How do you grip a protein surface where greasy side chains lie interleaved with exposed backbone? The former want nonpolar cover, while the latter needs hydrogen-bond partners once water is pushed aside. That is the problem posed by this loop-rich site on PurS, a subunit of phosphoribosylformylglycinamidine synthase from Atribacterota. Every structure and binding effect described here is computed, not measured.

Target sequence: MRFRGKIVITLKPGVFDPQGVTIKSALHSLGYQETDEVKTGKYFEINLDSNNLDTAQKRLEEMCDQLLANPVIENFHFTVEPSDN

Starting minibinder, 92 residues: SNISEEEYEEIKERVEEIADEEDIEEALEELEDLAEETKDWFELKQLFVDAQAKILKEAEKKGFDLEKVYSVFGNISDILREGFIESAIRNQ

This is the structural model for those sequences.
Amino acid sequence: MRFRGKIVITLKPGVFDPQGVTIKSALHSLGYQETDEVKTGKYFEINLDSNNLDTAQKRLEEMCDQLLANPVIENFHFTVEPSDN
Amino acid sequence: SNISEEEYEEIKERVEEIADEEDIEEALEELEDLAEETKDWFELKQLFVDAQAKILKEAEKKGFDLEKVYSVFGNISDILREGFIESAIRNQ
């Protein structure tokens, strides 16, 4: 069966985000003074073959733990659902 | 796997030496360079995670610039992530 995982990688609370700081400054310069904090992250979509949803979820969690996220500075969250061939 | 046991142990020793380096800036530079050199070997990720945790702790103790530490760790994350899975991300 085909599945699609949608994965968001974000920095842990308190981890410095230099790109976020730069984007905040740019937004202030464009007139969006209400902006307080900008945090950046990464987004992945992974298509995979698996026997069932539970197995697909476990494999995606392993991918996040072993590869996609740096556990020193990042958190991850994902959803997975059946997808078209 | 693609990495031999001998290669793994050699790189493990190098990572451990970097993590024990008292000069934080040198440790950061060396760890980032090693990550780029070895990015094709996914089996090494936990070694880099452990080294980063040790360097962060020592940097905190010495009052080193943590913004620089986090910036380098972000670069390492990008290097390792890009080395393994580029094509899977682009397909839907």

The binder meets the target with its third and fourth helices. Each mutant is made from the best design so far, the incumbent, and its swaps carry forward only if it takes over. Residues belong to the binder unless labelled as the target's.

## Mutant 1: Y70V/S77H/R81Y

Q: On helix 4, Y70 rests against target V15 and I73, and S77 hydrogen-bonds to target N70. R81 pairs with target E74 and bonds to the target's L68 backbone, but lies against the positive target K42. Does Y70V/S77H/R81Y tighten or loosen the modelled complex?

A: It loosens it, leaving no reliable binding pose. Losing the polar links at 77 and 81 may contribute.

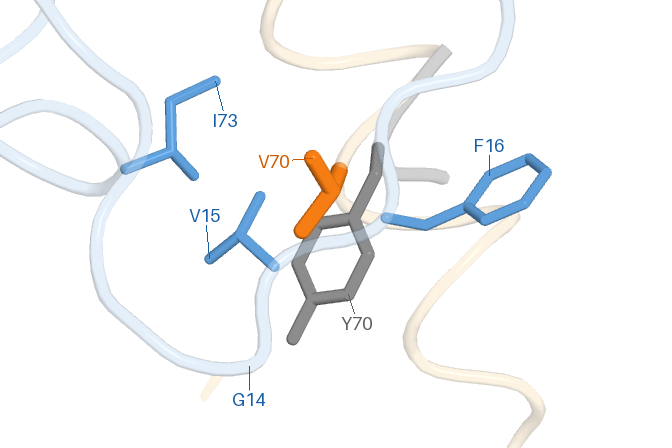
Y70V near target G14, V15, F16 and I73, with the old side chain gray, the new one orange and target residues blue. Throughout, dashed lines are the polar contacts of just the one model drawn; the discussion ignores those that don't recur across predictions.

## Mutant 2: V49S/Q52K/I85F

Q: On helix 3, V49 touches target P71, while Q52 hydrogen-bonds to target N70 and leans on target V72. I85 has no lasting target contact. Is V49S/Q52K/I85F neutral for predicted binding?

A: No, it is very detrimental, and the binder's placement becomes uncertain. Serine probably covers proline poorly, and lysine cannot accept a hydrogen bond as glutamine can.

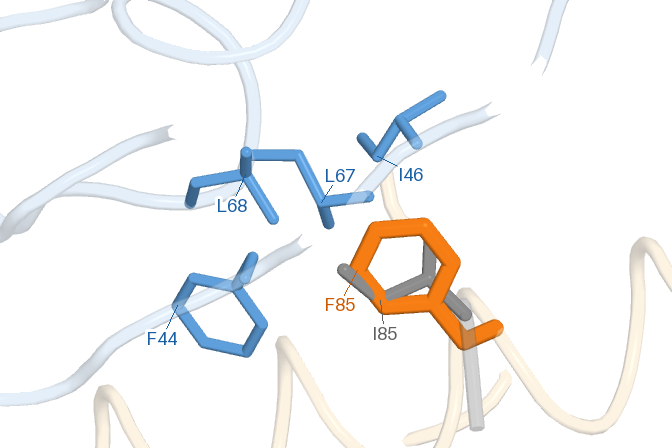
I85F, overlaid on the earlier pose, with target F44, I46, L67 and L68.

## Mutant 3: Y70I/F84V

Q: Y70 covers target V15 and I73, while F84, further along helix 4, makes no consistent contact. Is Y70I/F84V predicted to be a poorer binder than the incumbent?

A: Yes, a poorer one, with no dependable pose. Both new side chains are smaller and branch near the backbone, which may cost reach and helix stability.

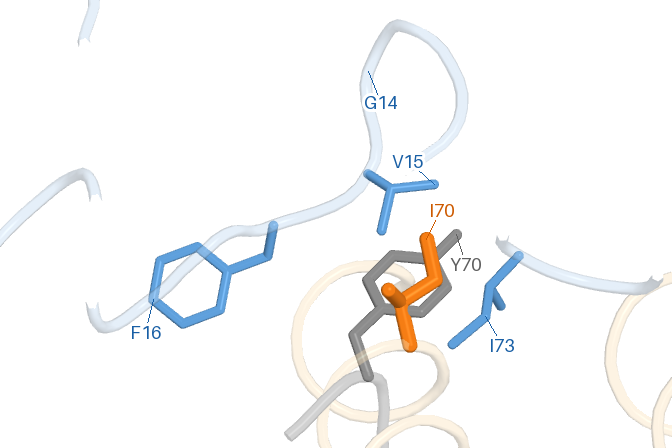
Y70I with target G14, V15, F16 and I73.

## Mutant 4: S77L/L80I/I85V

Q: S77 hydrogen-bonds to target N70, while its helix-mates L80 and I85 have no regular target partner. In the model, does S77L/L80I/I85V tighten or loosen the complex?

A: It loosens it, and no clear pose emerges. Leucine's side chain cannot replace serine's hydrogen bond, a plausible cause that this triple swap does not isolate.

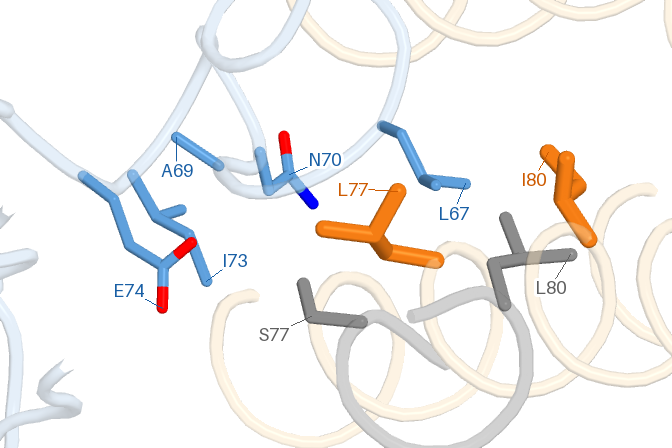
S77L and L80I with target L67, A69, N70, I73 and E74.

## Mutant 5: F42V/E67P/R81S

Q: F42 on helix 3 grazes target L67, E67 on helix 4 meets target F16, and R81 reaches target K42, L68 and E74. Is F42V/E67P/R81S neutral for computed binding?

A: No, it is detrimental, and the docking is uncertain. Proline may disturb the helix, and serine is probably too short to reach arginine's partners.

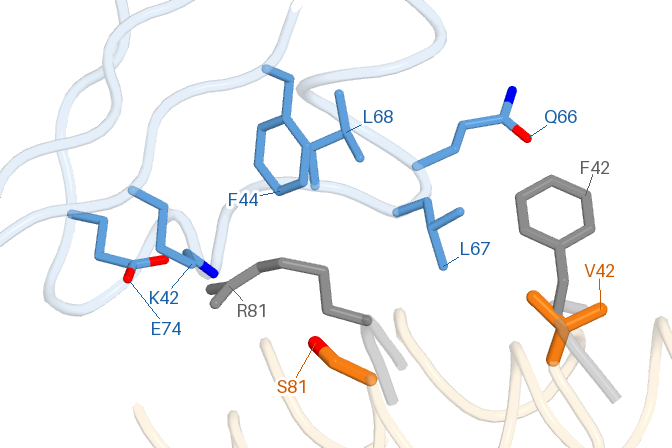
R81S and F42V with target K42, F44, Q66, L67, L68 and E74.

## Mutant 6: Q52E/R81Q

Q: Q52 bonds to target N70, and R81 forms a salt bridge with target E74. Is Q52E/R81Q expected to bind more poorly than the incumbent?

A: Yes, and it finds no convincing pose. Position 52 loses a hydrogen-bond donor and position 81 its charge, and either could matter.

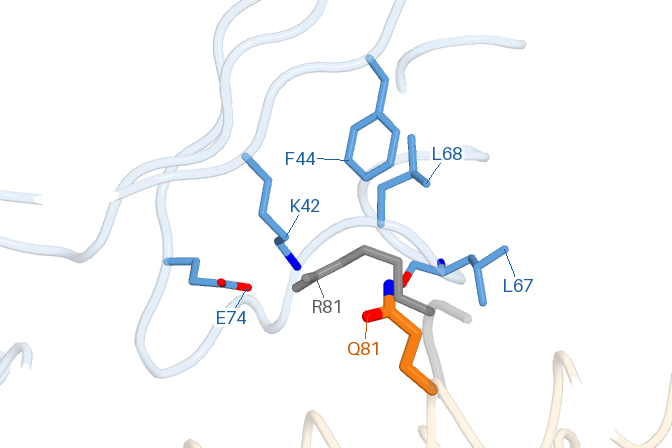
R81Q with target K42, F44, L67, L68 and E74.

## Mutant 7: E67Y/I85L

Q: E67 lies against target F16, while I85 has no stable contact. Does E67Y/I85L tighten or loosen the computed complex?

A: Neither; it is about the same, so the incumbent stays. Y67 merely brushes target G14 and L85 gains no partner, suggesting that the glutamate's contact is dispensable.

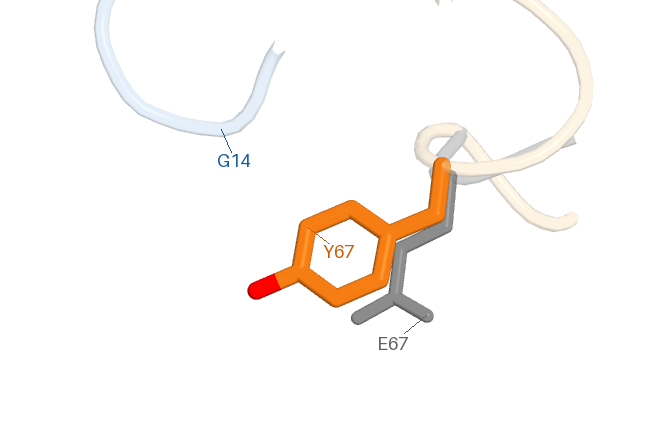
E67Y with target G14, the old binder overlaid on the new pose.

## Mutant 8: E21I/Y70E/R81L

Q: E21 sits in a loop without a target partner. Y70 covers target V15 and I73, and R81 links to target L68 and E74 beside target K42. Is E21I/Y70E/R81L neutral for predicted binding?

A: No, it is beneficial, and becomes the incumbent. E70 keeps touching target V15 and hydrogen-bonds to the target's F16 backbone. L81 gives up arginine's polar links to rest on target L67, and I21 stays unengaged. The backbone bond and relief of repulsion from target K42 may both help, though their shares cannot be separated.

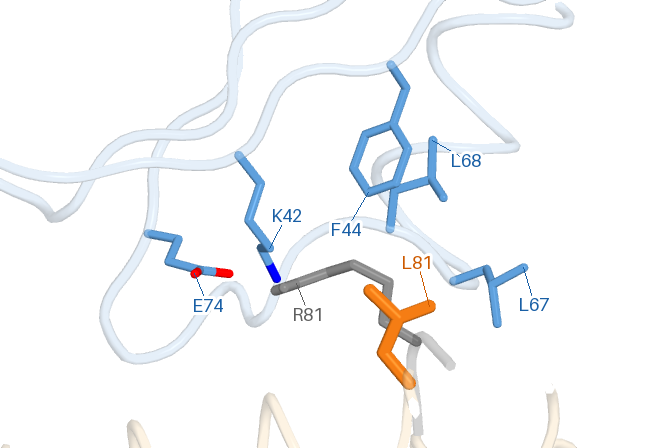
R81L with target K42, F44, L67, L68 and E74.

## Mutant 9: K45F/Q52I

Q: K45 on helix 3 lies along target Q66 and L67 and bonds to the backbone of target L67 and A69. Q52 bonds to target N70. Is K45F/Q52I a poorer predicted binder than the incumbent?

A: Yes, far poorer, with no trustworthy pose. Neither new side chain can hydrogen-bond, which probably strands polar groups on the target.

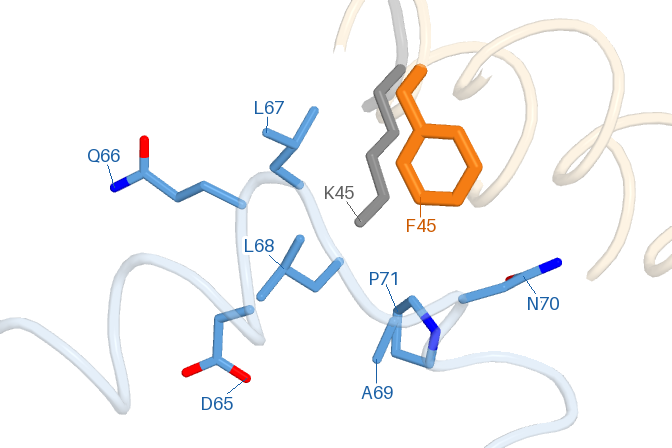
K45F, overlaid on the earlier pose, with target D65 through P71.

## Mutant 10: K45F/G74F/F84L

Q: K45 bonds to the target's backbone, G74 on helix 4 skims target I73, and F84 now contacts target L67. Does K45F/G74F/F84L tighten or loosen the modelled complex?

A: It loosens it greatly, and the pose is unresolved. Losing lysine's bonds is again a suspect, although a rigid ring at 74 could also crowd the interface.

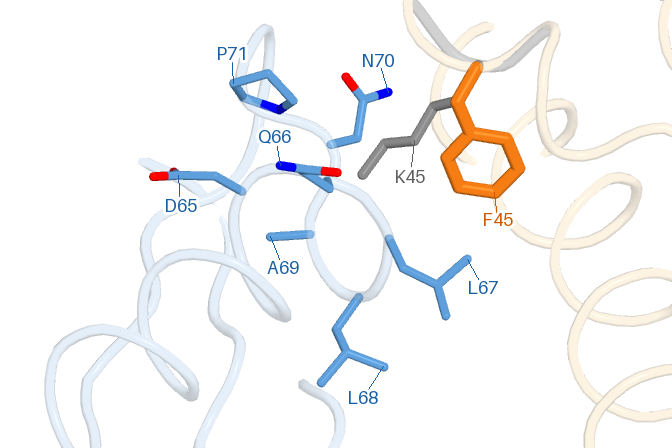
K45F, superimposed on the earlier pose, beside target D65 through P71.

## Mutant 11: S71T/S77Q

Q: On helix 4, S71 touches target F16 and S77 bonds to target N70. Is S71T/S77Q neutral as far as computed binding goes?

A: No, it is beneficial, and both swaps carry forward. T71 meets target P18. Q77 bonds to the backbone of target L67 and L68 while lying against target A69 and N70. Elsewhere, the F73 backbone bonds to target N70 and D78 gains a salt bridge with target K42, though K45 loses its packing against target L67. Glutamine's length likely brings its amide to backbone that serine cannot reach.

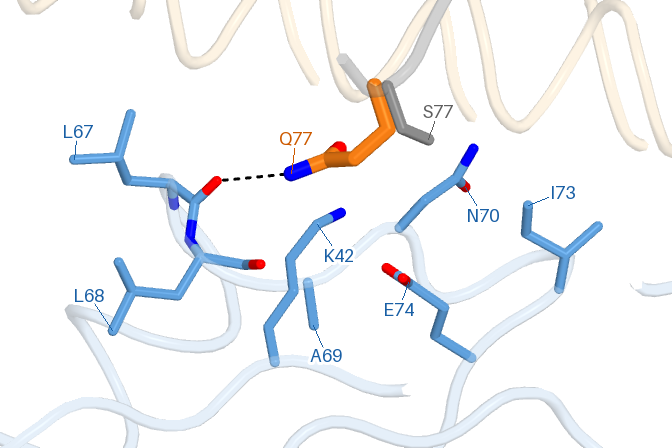
S77Q with target K42, L67 through N70, I73 and E74.

## Mutant 12: E36Y/G74I

Q: E36 on helix 2 has no lasting target contact, and G74 only grazes target I73. Is E36Y/G74I predicted to bind more poorly than the incumbent?

A: No, it is a better predicted binder and takes over. I74 nestles among target L11, P18 and I73, while Y36 finds no partner. Filling the nonpolar space that glycine leaves open is the likely explanation.

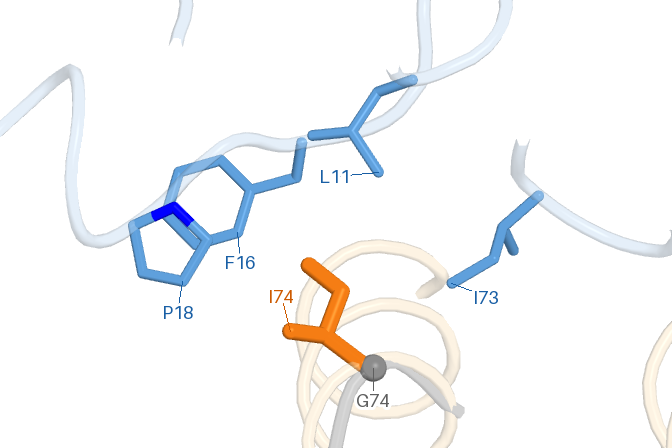
G74I with target L11, F16, P18 and I73.

## Mutant 13: K45F/V49I/F73L

Q: K45 holds the backbone of target L67 and A69, and V49 touches target P71. F73 covers target V72 and I73, its backbone bonded to target N70. Does K45F/V49I/F73L tighten or loosen the computed complex?

A: It loosens it sharply, with no reliable placement. Every mutant containing K45F has fared badly, which implicates that swap without isolating it.

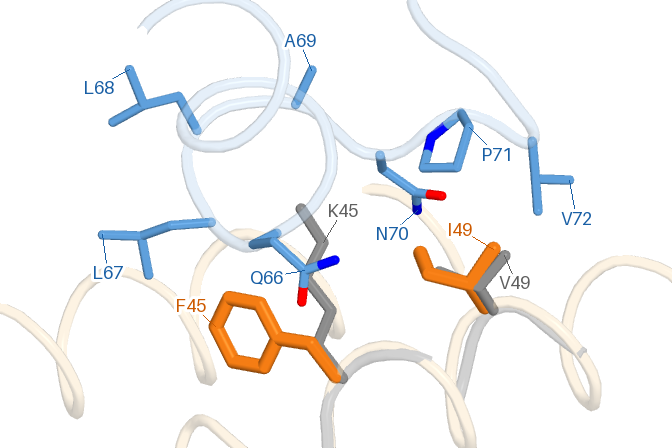
K45F and V49I, overlaid on the earlier pose, with target Q66 through V72.

## Mutant 14: Y36E/Q52E/Q77D

Q: Y36 is unengaged, Q52 contacts target N70 and V72, and Q77 bonds to the backbone of target L67 and L68. Is Y36E/Q52E/Q77D neutral for modelled binding?

A: No, it is strongly detrimental. E52 keeps glutamine's contacts and E36 makes none. D77 bonds to target N70, but loses the backbone bonds and sits near the negative target E74. The D78 salt bridge also goes, as does I74's contact with target I73. An acid at 77 seems ill suited, since it repels its neighbour and cannot donate to carbonyls.

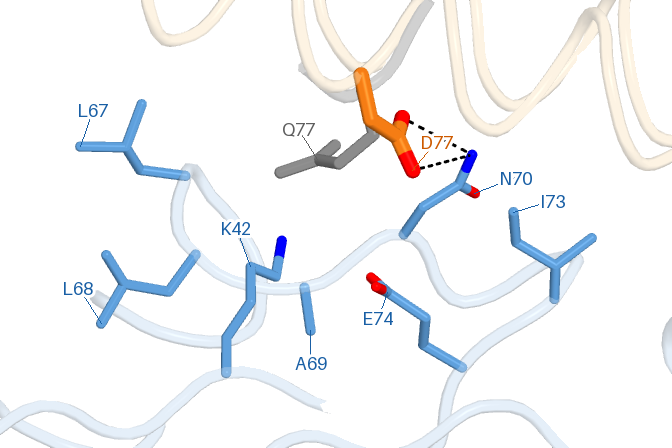
Q77D with target K42, L67 through N70, I73 and E74.

## Mutant 15: K45I/F73E/D78E

Q: K45 bonds to the target's backbone, F73 shields target V72 and I73, and D78 pairs with target K42. Is K45I/F73E/D78E a poorer binder in the model?

A: Yes, much poorer, and it has no settled pose. D78E preserves charge, so likelier causes are the missing donor at 45 and an acid facing nonpolar residues at 73.

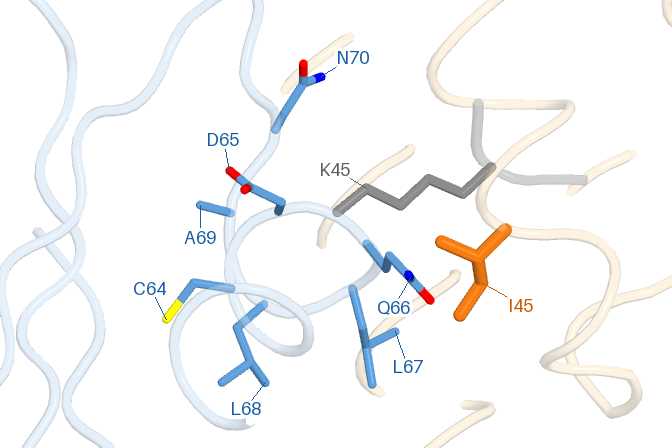
K45I with target C64 through N70.

## Mutant 16: E7Q/F42K/L80M

Q: F42 just brushes target L67, while E7 on helix 1 and L80 on helix 4 lack regular target contacts. Does E7Q/F42K/L80M tighten or loosen the modelled complex?

A: It tightens it, making a new incumbent. The binder's K42 settles against target L67, and L81 gains contact with target L68. Lysine's flexible hydrocarbon stem may fit here better than a ring. Q7 and M80 remain unengaged, so contacts cannot explain any part they play.

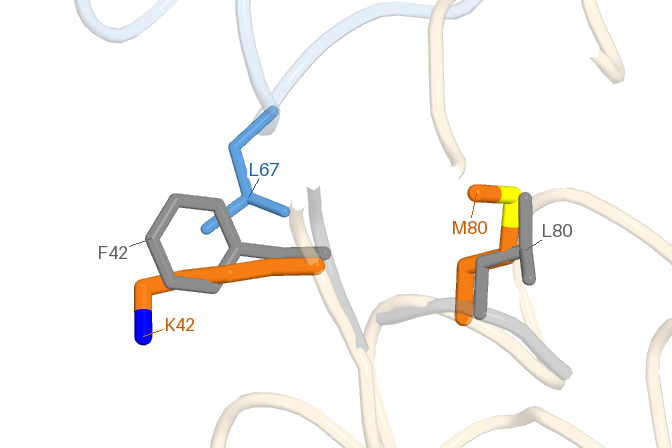
F42K and L80M with target L67.

## Mutant 17: E70D/I74S/Q77V

Q: E70 bonds to the target's F16 backbone, I74 sits among target L11, P18 and I73, and Q77 bonds to the backbone of target L67 and L68. Is E70D/I74S/Q77V neutral for predicted binding?

A: No, it is highly detrimental, leaving the pose in doubt. Each side chain shrinks, probably sacrificing reach at 70, nonpolar bulk at 74 and hydrogen bonding at 77.

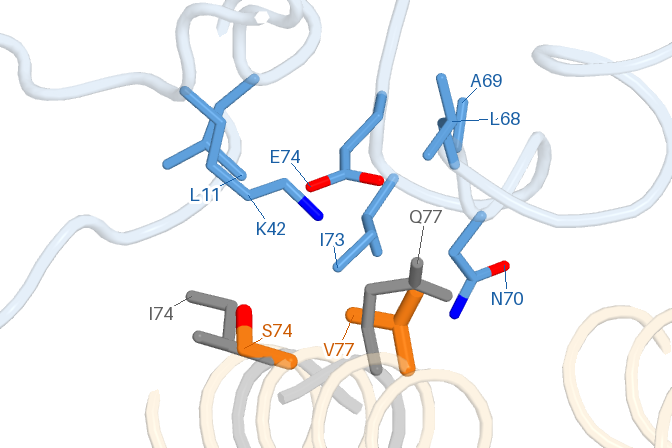
Q77V and I74S with target L11, K42, L68, A69, N70, I73 and E74.

## Mutant 18: I74S/F84R

Q: I74 contacts target L11, P18 and I73, and F84 leans on target L67. Is I74S/F84R expected to be a poorer binder than the incumbent?

A: Yes, a poorer one. S74 only skims target L11 and I73. R84 still touches target L67 and adds a bond to the target's Q66 backbone, but K45 loses its bond to target L67, and L81 parts from target K42 and L68. The new bond apparently cannot repay these losses.

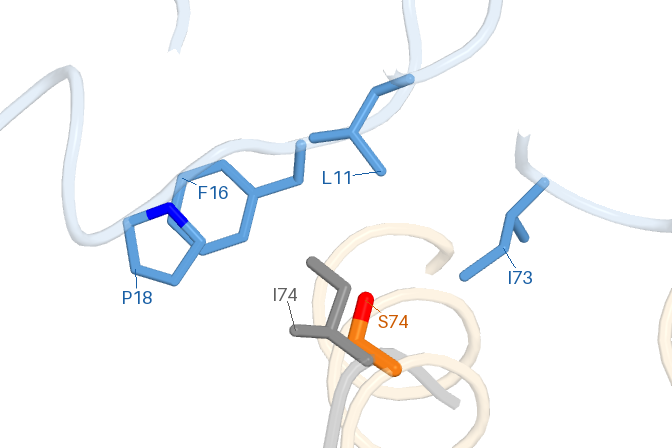
I74S with target L11, F16, P18 and I73.

## Mutant 19: V49F/E70F

Q: V49 rests on target P71, while E70 touches target V15 and bonds to the target's F16 backbone. In the model, does V49F/E70F tighten or loosen the complex?

A: It loosens it greatly. F49 contacts target N70 and P71, F70 contacts target V15 and F16, and K45 gains a bond to target Q66. Yet bonds to the target's backbone vanish: from position 70 to target F16, from K45 to target L67 and A69, and from Q77 to target L68. The bulky rings may nudge the binder out of register.

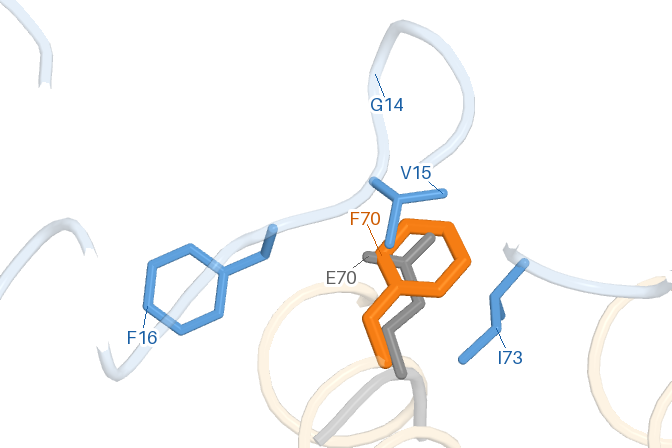
E70F with target G14, V15, F16 and I73.

## The resulting design

The best design is mutant 16, predicted to bind far better than the start. It accumulates E21I/Y70E/R81L, S71T/S77Q, E36Y/G74I and E7Q/F42K/L80M.

Final sequence: SNISEEQYEEIKERVEEIADIEDIEEALEELEDLAYETKDWKELKQLFVDAQAKILKEAEKKGFDLEKVETVFINIQDIMLEGFIESAIRNQ

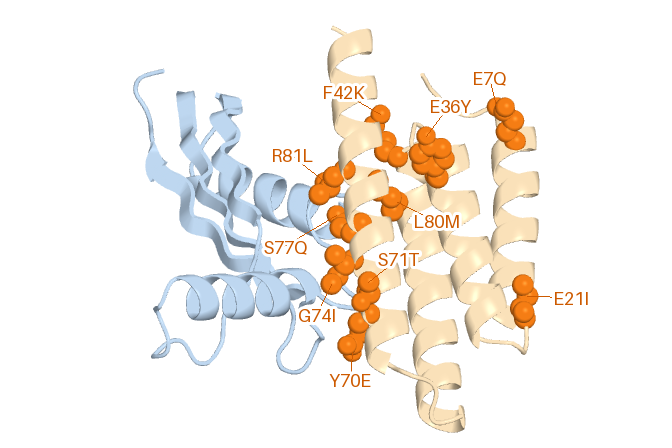
The whole final complex, with the target pale blue, the binder pale orange and side chains that differ from the start as orange spheres.

## What this target wants

The predictions favor long polar side chains that reach the target's loop backbone: lysine at 45 for target L67 and A69, glutamine at 77 for target L67 and L68, and glutamate at 70 for target F16. Q52 adds a hydrogen bond to target N70, and D78 a salt bridge with target K42.

Around those links, they favor closely fitted nonpolar cover. V49 meets target P71, F73 covers target V72 and I73, and I74 fills the space by target L11, P18 and I73. L81 rests on target K42 and L68, while F84 and the binder's own K42 meet target L67.

They disfavor nonpolar replacements at 45, 52 or 77, an acid at 77 beside target E74, a tiny residue at 74, and added rings at 49 and 70 that come at the cost of backbone bonds. Because the swaps come in groups, each of these preferences is an inference, with the most consistent support for keeping the bonds to the target's backbone.